A site made entirely of loops poses an awkward chemical problem: its backbone polar groups lie among greasy methionine, proline and aromatic side chains, and a binder has to accommodate both. The target here, a carboxypeptidase-like regulatory domain-containing protein from an unclassified Mucilaginibacter, presented such a site to a 64-residue minibinder. Every structure and binding outcome below was predicted by computation, and none was measured.

Target sequence: MTVKTTFKLLALIGCGLFIACKAKKRTPSATLLQGHIYYLSGNQMPGPGRTTGKSRGVKREILIYRPTTSKGTSGQMPLFSQINTKLVARTQSNASGYYQVKLPAGKYSVFIKEENGFFAAEADGEEHLNPVVIPAGHPLTKDFTITLHAAF

Starting binder: SRKITNRYEYEKLKENFRRYMRAVRRLARRGKKAAARRLERQIKRYLKKMGVDFEEFKRIVAAE

Co-folded model of the target and the binder:
Amino acid sequence: MTVKTTFKLLALIGCGLFIACKAKKRTPSATLLQGHIYYLSGNQMPGPGRTTGKSRGVKREILIYRPTTSKGTSGQMPLFSQINTKLVARTQSNASGYYQVKLPAGKYSVFIKEENGFFAAEADGEEHLNPVVIPAGHPLTKDFTITLHAAF
Amino acid sequence: SRKITNRYEYEKLKENFRRYMRAVRRLARRGKKAAARRLERQIKRYLKKMGVDFEEFKRIVAAE
């Protein structure tokens, strides 16, 4: 009676541990994406009595979508009103502009939330807005500069 | 120093260039030719810093 009860208890513990190990062991790898969000404003062209503005790190919400062209949005570059593709992650930069997020390897479109929409000012040869390609196995550093209110 | 790296910034540079070149022409019309030349040299230097050729950019902007 005591030996049978002990074996049943050990078997149940072993099975539970086996299930828990399986669930933990097979999560997909994620790669660290990190960098800074900067804000640049003012006229960058020099002139009499004008101080050229410098960029600074800013606290902003960052929204990471599947690869997005303009057809997957409402509004127009650089400030979109709606992003119609899938949101896959969000994060926030700190007061110095530093942000980080872990993502599976792959391509993404990164939007920065502004008061009146979603900022993206770059597109690649596939017309993906603010593209980021996350490699497998090592961190990627990518900075973004909000230039909505800058003149050049 | 920062160079122009995308179309959005490039279009903003064209708008600002038109504004500055109007100021250059206004100075010249008022007989302030030395000031007009100084401002134009500042624009040339700034465009070079941004990776843009002044004479090519003038042609592009004039064609629009």

The binder's opening loop and first two helices initially faced the target's N43 to R50 loop, M77 and P78, A121 and E122, and the tail ending in F152. Each mutant carried one or two swaps in the binder and was compared with the parent sequence, the best design up to that point.

## Mutant 1: position 20

The first swap was Y to R at position 20, in helix 1. The tyrosine lay against target M45 and hydrogen-bonded to its backbone and to N43 and R50.

The modelled interface improved, and this mutant became the parent sequence. Arginine gave up the bonds to N43 and R50 but bonded to the backbone of both M45 and P46, running along the loop to G47. A long, flexible hydrogen-bond donor probably suited the loop's carbonyls.

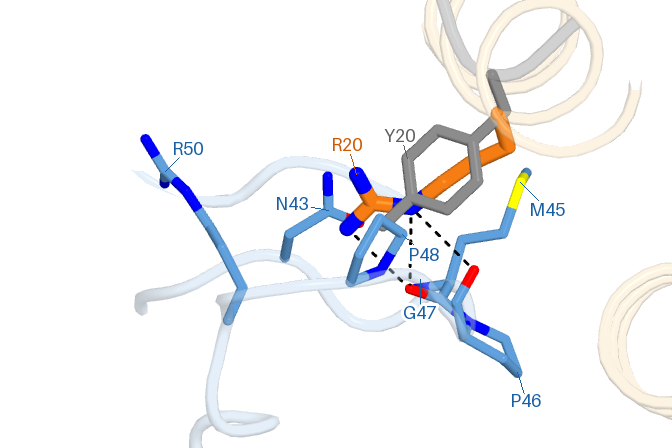
Y to R at position 20 beside target N43, M45 to P48 and R50, with the old side chain gray, the new one orange and target residues blue. Throughout, dashed lines are the polar contacts of just the one model drawn; some don't hold up in repeat predictions, and the text doesn't count them.

## Mutant 2: positions 2 and 8

R to E at position 2 was paired with Y to L at position 8. The arginine, in the opening loop, only grazed target T147 and F152, while the helix 1 tyrosine rested on M77, P78 and A121.

The predicted loss was large, and the binder could not be placed reliably. Removing a well-seated ring seemed the likelier cause, although the charge reversal could not be excluded.

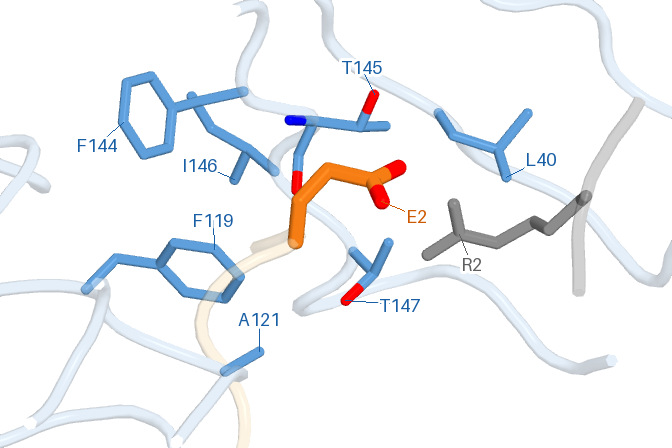
R to E at position 2, overlaid on the parent's pose, near target F119, A121 and F144 to T147.

## Mutant 3: position 42

In helix 2, Q to P at position 42 replaced a glutamine that leaned on target P46.

The modelled interface deteriorated sharply, leaving no dependable binding mode. Proline lacks the amide hydrogen that a helix needs, so it may have distorted this one.

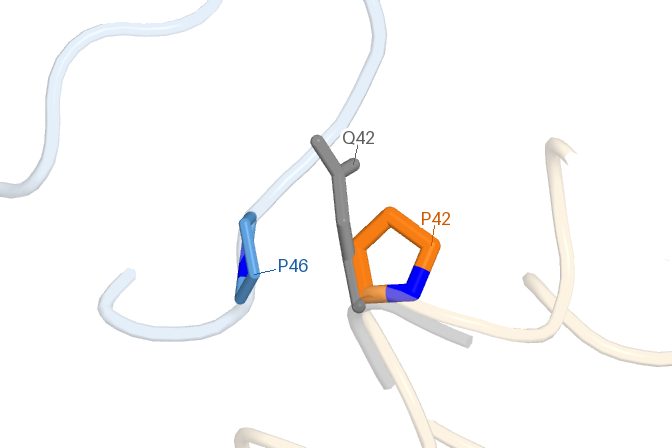
Q to P at position 42, with target P46.

## Mutant 4: positions 8 and 9

This mutant combined Y to F at position 8 with E to F at position 9. The tyrosine contacted target M77, P78 and A121, and the glutamate touched F152.

A large predicted loss followed. The binder's F8 kept those neighbours, but F9 found no lasting partner. The binder shifted, and its R20 lost the backbone bonds to target M45 and P46. That displacement may explain the loss, though neither swap could be blamed alone.

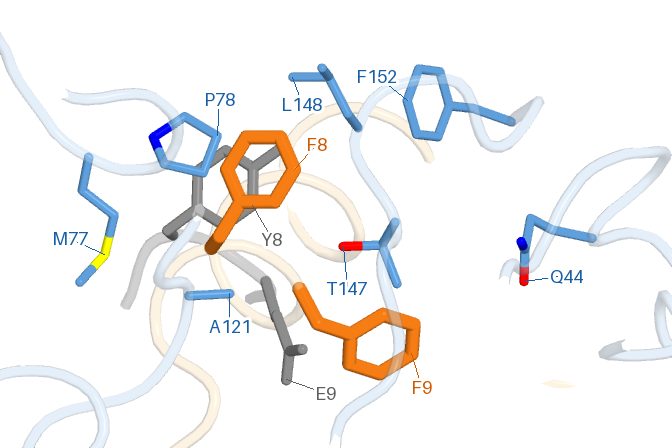
Y to F at position 8 and E to F at position 9, with target M77, P78, A121 and F152.

## Mutant 5: position 46

Y to R at position 46 exchanged a helix 2 tyrosine that touched target Q44, M45, P46 and F152.

The modelled interface deteriorated severely, and no trustworthy pose emerged. The ring had bridged the target's loop and tail, a largely nonpolar spot that presumably suited a flexible cation poorly.

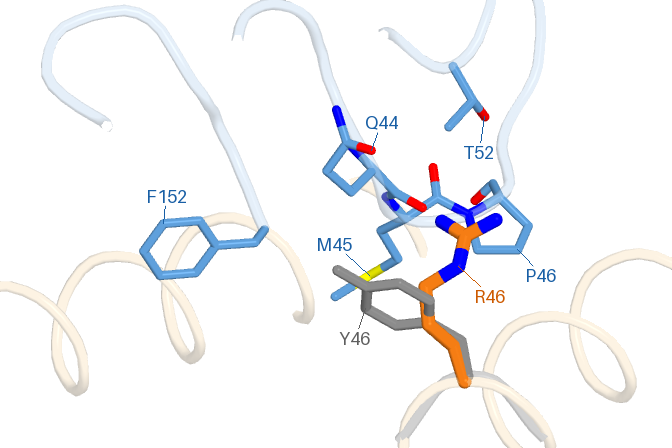
R in place of Y at position 46, overlaid on the parent's pose, with target Q44, M45, P46 and F152.

## Mutant 6: positions 13 and 17

Helix 1 received L to I at position 13 and F to M at position 17. The leucine lay against target F152, and the phenylalanine just brushed M45.

The result was a predicted loss. Both new side chains touched those same partners, but the pose moved, and binder N6, N16 and R20 lost hydrogen bonds to target A121, N43 and M45, respectively. A new salt bridge from binder R2 to target E126 apparently did not compensate.

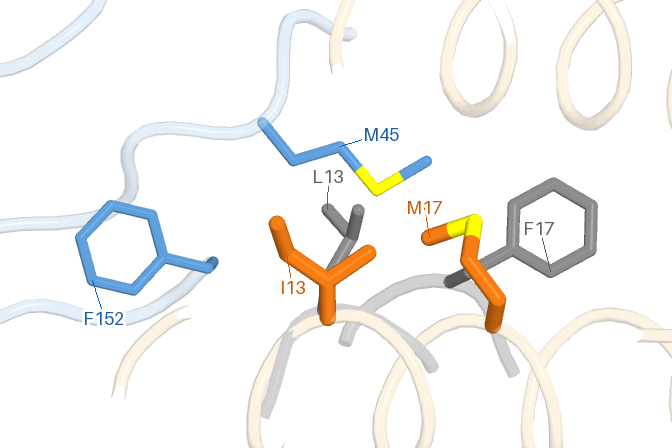
L to I at position 13 and F to M at position 17, with target M45 and F152.

## Mutant 7: positions 5 and 15

T to R at position 5 came with E to A at position 15. The loop threonine scarcely reached target E122, and the helix 1 glutamate had no persistent target contact.

The pair brought a predicted gain and was carried forward. Binder R5 formed a salt bridge with target E122, while A15 remained out of contact. Binder R20 also added hydrogen bonds to target N43 and the P48 backbone. Charge pairing was a plausible reason, but the swaps were not tested separately.

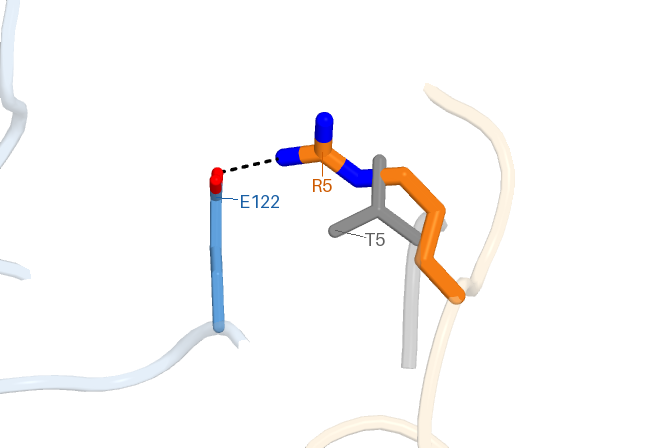
T to R at position 5, with target E122.

## Mutant 8: positions 20 and 26

R to Y at position 20 accompanied R to M at position 26. R20 bonded to target N43 and the backbone of M45, P46 and P48, whereas R26 only skimmed P48.

Here the modelled interface deteriorated greatly. Tyrosine resumed its original contacts without reaching the P46 or P48 backbone, the new methionine made no stable contact, and the salt bridge to target E122 disappeared. This agreed with the first mutant in favoring arginine at 20, although the second swap may have contributed.

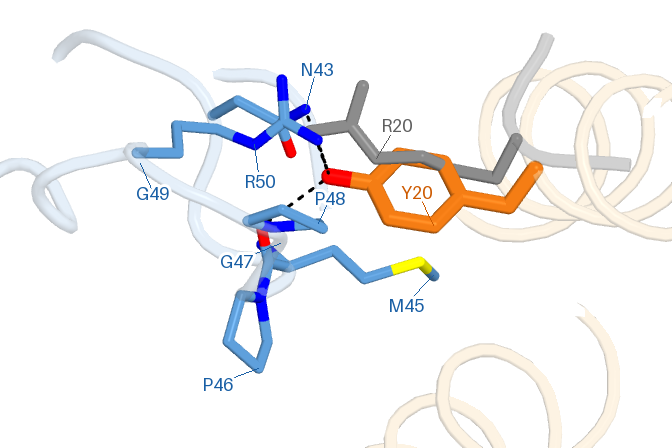
R to Y at position 20, along the target loop from N43 to R50.

## Mutant 9: position 47

L to F at position 47 enlarged a helix 2 residue in marginal contact with target M45.

The predicted loss was large. Yet the ring settled against M45, and binder N16 and I43 gained contacts too, so the contacts did not explain the outcome.

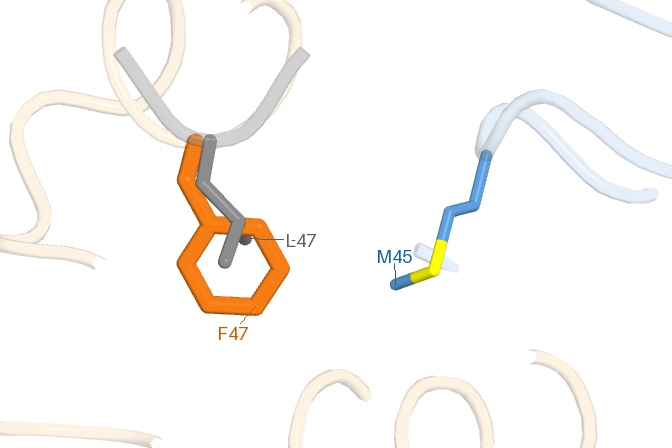
L to F at position 47, with target M45.

## Mutant 10: position 13

The swap was L to F at position 13, where leucine now only grazed target M45 and F152.

The modelled interface deteriorated. Phenylalanine pressed against both residues, but binder K12 lost a backbone hydrogen bond to target L148. The extra bulk may have disturbed the neighbouring fit.

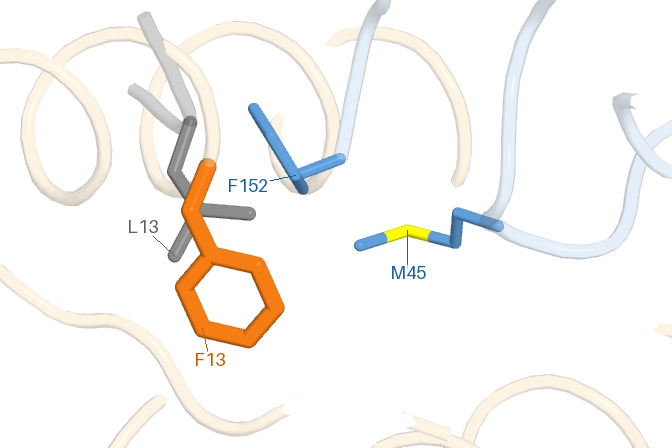
L to F at position 13, with target M45 and F152.

## Mutant 11: position 43

I to M at position 43 altered a helix 2 residue at the fringe of target M45 and P46.

This gave a predicted loss. Methionine touched those residues just as lightly, and the contacts offered no clear reason.

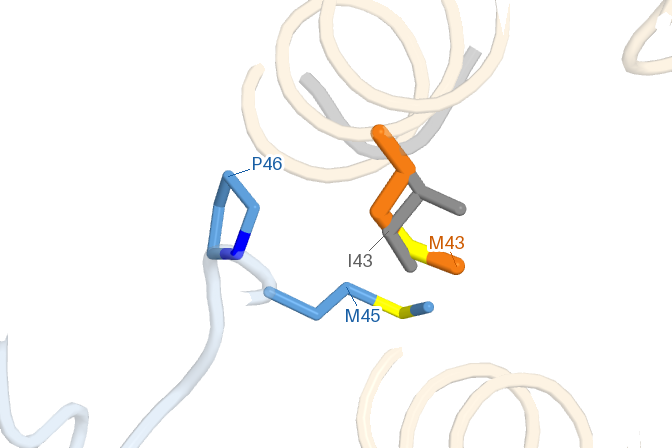
I to M at binder position 43, with target M45 and P46.

## Mutant 12: positions 5 and 16

R to N at position 5 was combined with N to L at position 16. The arginine paired with target E122. The asparagine, in helix 1, lay against M45 and hydrogen-bonded to N43 and the F152 backbone.

A heavy predicted loss resulted, with no reliable placement of the binder. The swaps removed both a charge and a hydrogen-bonding amide, and either might have mattered.

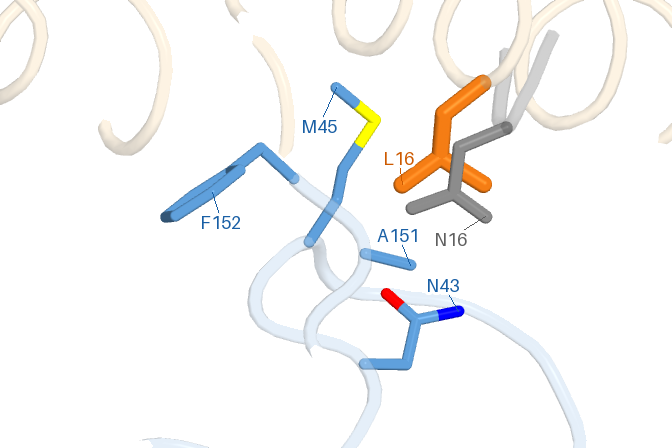
N to L at position 16, with target N43, M45, A151 and F152.

## Mutant 13: position 16

N to R at position 16 changed only the asparagine that linked target N43, M45 and F152.

The modelled interface deteriorated drastically, and the pose became uncertain. Arginine can donate hydrogen bonds, so polarity alone seemed insufficient. The space between loop and tail probably called for a short amide able both to donate and to accept.

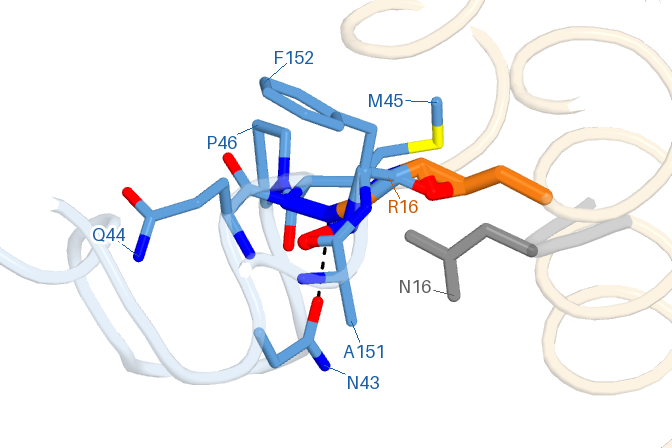
N to R at position 16, with target N43 to P46, A151 and F152.

## Mutant 14: positions 12 and 16

K to P at position 12 joined N to M at position 16. The helix 1 lysine touched target F152 and bonded to the backbone of T147, L148 and A150, while the asparagine held N43, M45 and F152.

The prediction was a large loss, without a credible pose. Proline may have disrupted the helix, and methionine could not reproduce the amide's bonds. Their shares could not be separated.

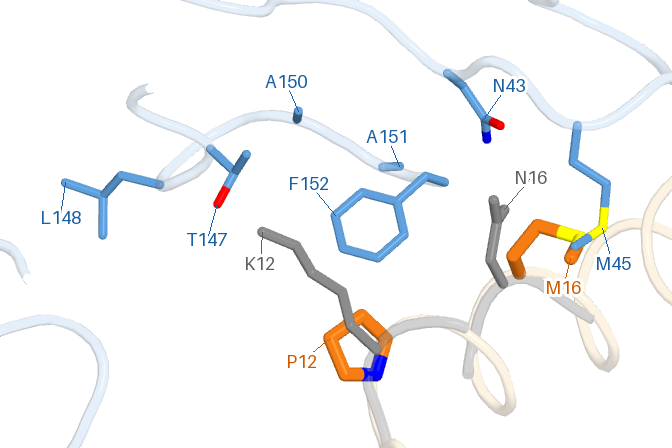
K to P at position 12 and N to M at position 16, overlaid on the parent's pose, with target N43, M45, T147, L148, A150 and F152.

## Mutant 15: position 8

Y to F at position 8, now made alone, removed the hydroxyl from the ring resting on target M77, P78 and A121.

A predicted loss ensued. Phenylalanine kept P78 and A121 and touched T147, but lost M77. The hydroxyl had shown no hydrogen bond to the target, so it may have helped by filling or orienting the ring in this patch.

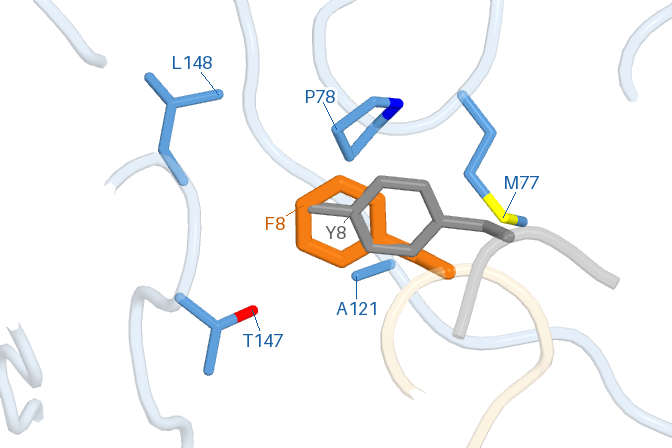
Y to F at position 8, with target M77, P78, A121 and T147.

## Mutant 16: position 12

K to I at position 12 replaced the lysine that touched target F152 and bonded to the backbone of T147, L148 and A150.

The modelled interface improved, making this the new parent sequence. Isoleucine gave up those bonds but stayed against F152, and binder N16 regained packing with that residue. A compact hydrophobe may have served the aromatic ring better than a mobile lysine, whose bonds had to compete with water.

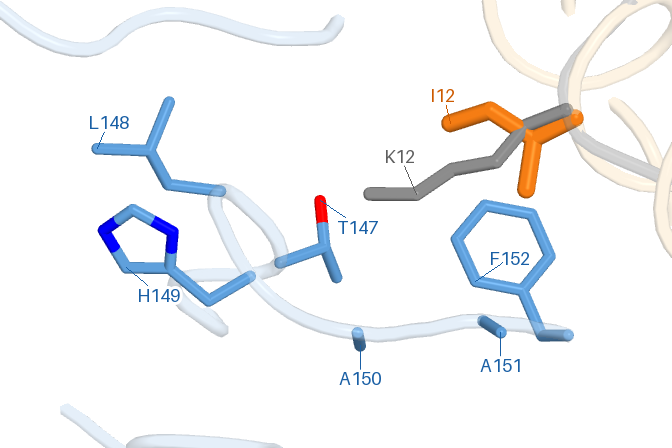
K to I at position 12, with the target tail from T147 to F152.

## Mutant 17: positions 13 and 23

L to F at position 13 was paired with A to Y at position 23, also in helix 1. The leucine lightly touched target M45 and F152, and the alanine sat against P48.

The modelled interface deteriorated. The larger rings met the same partners and reached no new ones. Phenylalanine at 13 had already been unfavorable alone, so the tyrosine's effect remained unclear.

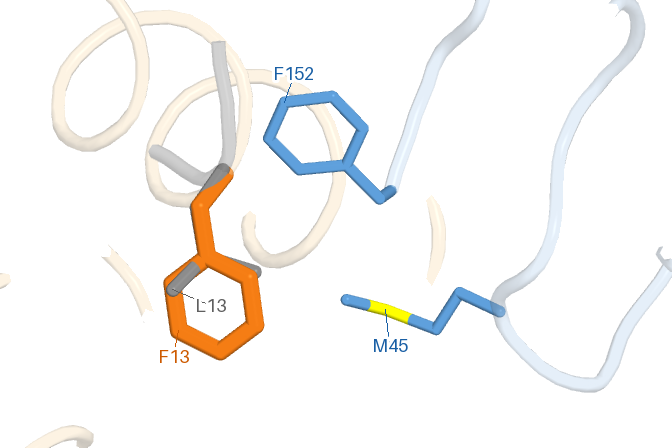
L to F at position 13, shown with target M45 and F152.

## Mutant 18: position 57

F to L at position 57 changed a helix 3 residue with no sustained target contact.

The outcome was a predicted loss. Leucine also stayed clear of the target, while binder L13 and M50 gained contact with target F152. These contacts did not account for the result, which might reflect altered packing within the binder.

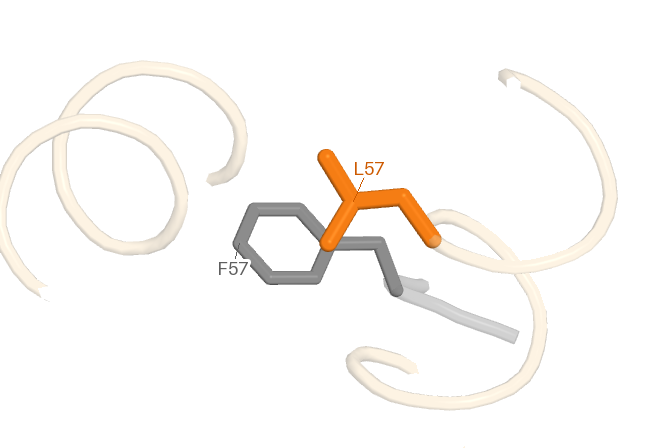
F to L at position 57, with no target residue close enough to be drawn.

## Mutant 19: position 6

N to S at position 6 shortened a loop residue that hydrogen-bonded to the backbone of target A121.

The modelled interface was about as good as before, and the parent sequence was retained. Serine preserved the bond and touched target M77 and E122. Binder R5 gained a backbone bond to target A123, but R5 and E9 also approached like charges, target K142 and E122 respectively. These effects may have cancelled.

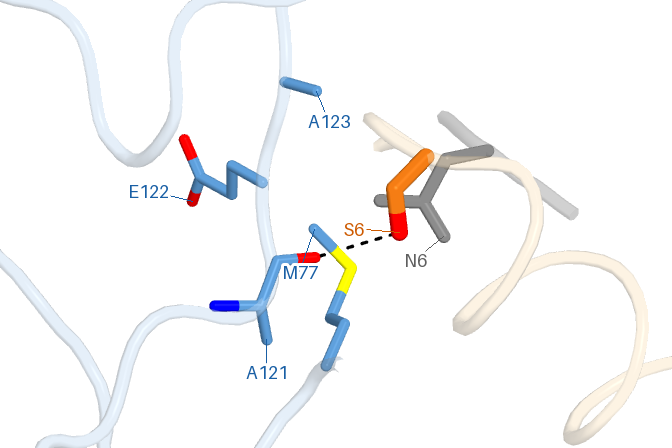
N to S at position 6, with target M77 and A121 to A123.

## What the site favored

The best design was mutant 16, which carried Y to R at position 20, T to R at position 5, E to A at position 15 and K to I at position 12. Its interface was modelled with confidence and represented a large predicted gain over the start.

Final binder: SRKIRNRYEYEILKANFRRRMRAVRRLARRGKKAAARRLERQIKRYLKKMGVDFEEFKRIVAAE

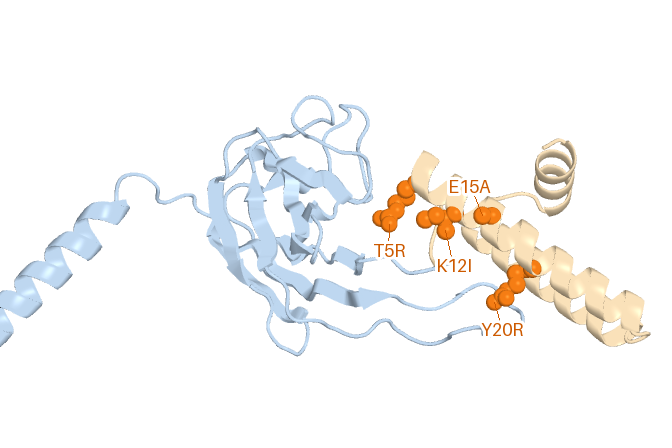
The final complex, with the target pale blue, the binder pale orange and side chains that differ from the start as orange spheres.

The predictions favored a long donor, arginine, at binder position 20 to engage the target backbone from M45 to P48, and asparagine at 16 between target N43 and F152. They favored tyrosine at 8 against target M77, P78 and A121, tyrosine at 46 across the Q44 to P46 loop and F152, and the hydrophobic isoleucine at 12 beside F152. Arginine at 5 opposite target E122 was supported only in combination with alanine at 15. Position 6 accepted either of two small polar residues bonding to the A121 backbone.

The predictions argued against proline in the contacting helices, against replacing the amide at 16, and against larger rings at 13 and 47, even where these added contact. Conservative swaps at 43 and 57 were also unfavorable, so positions with little or no target contact could not be assumed free to vary.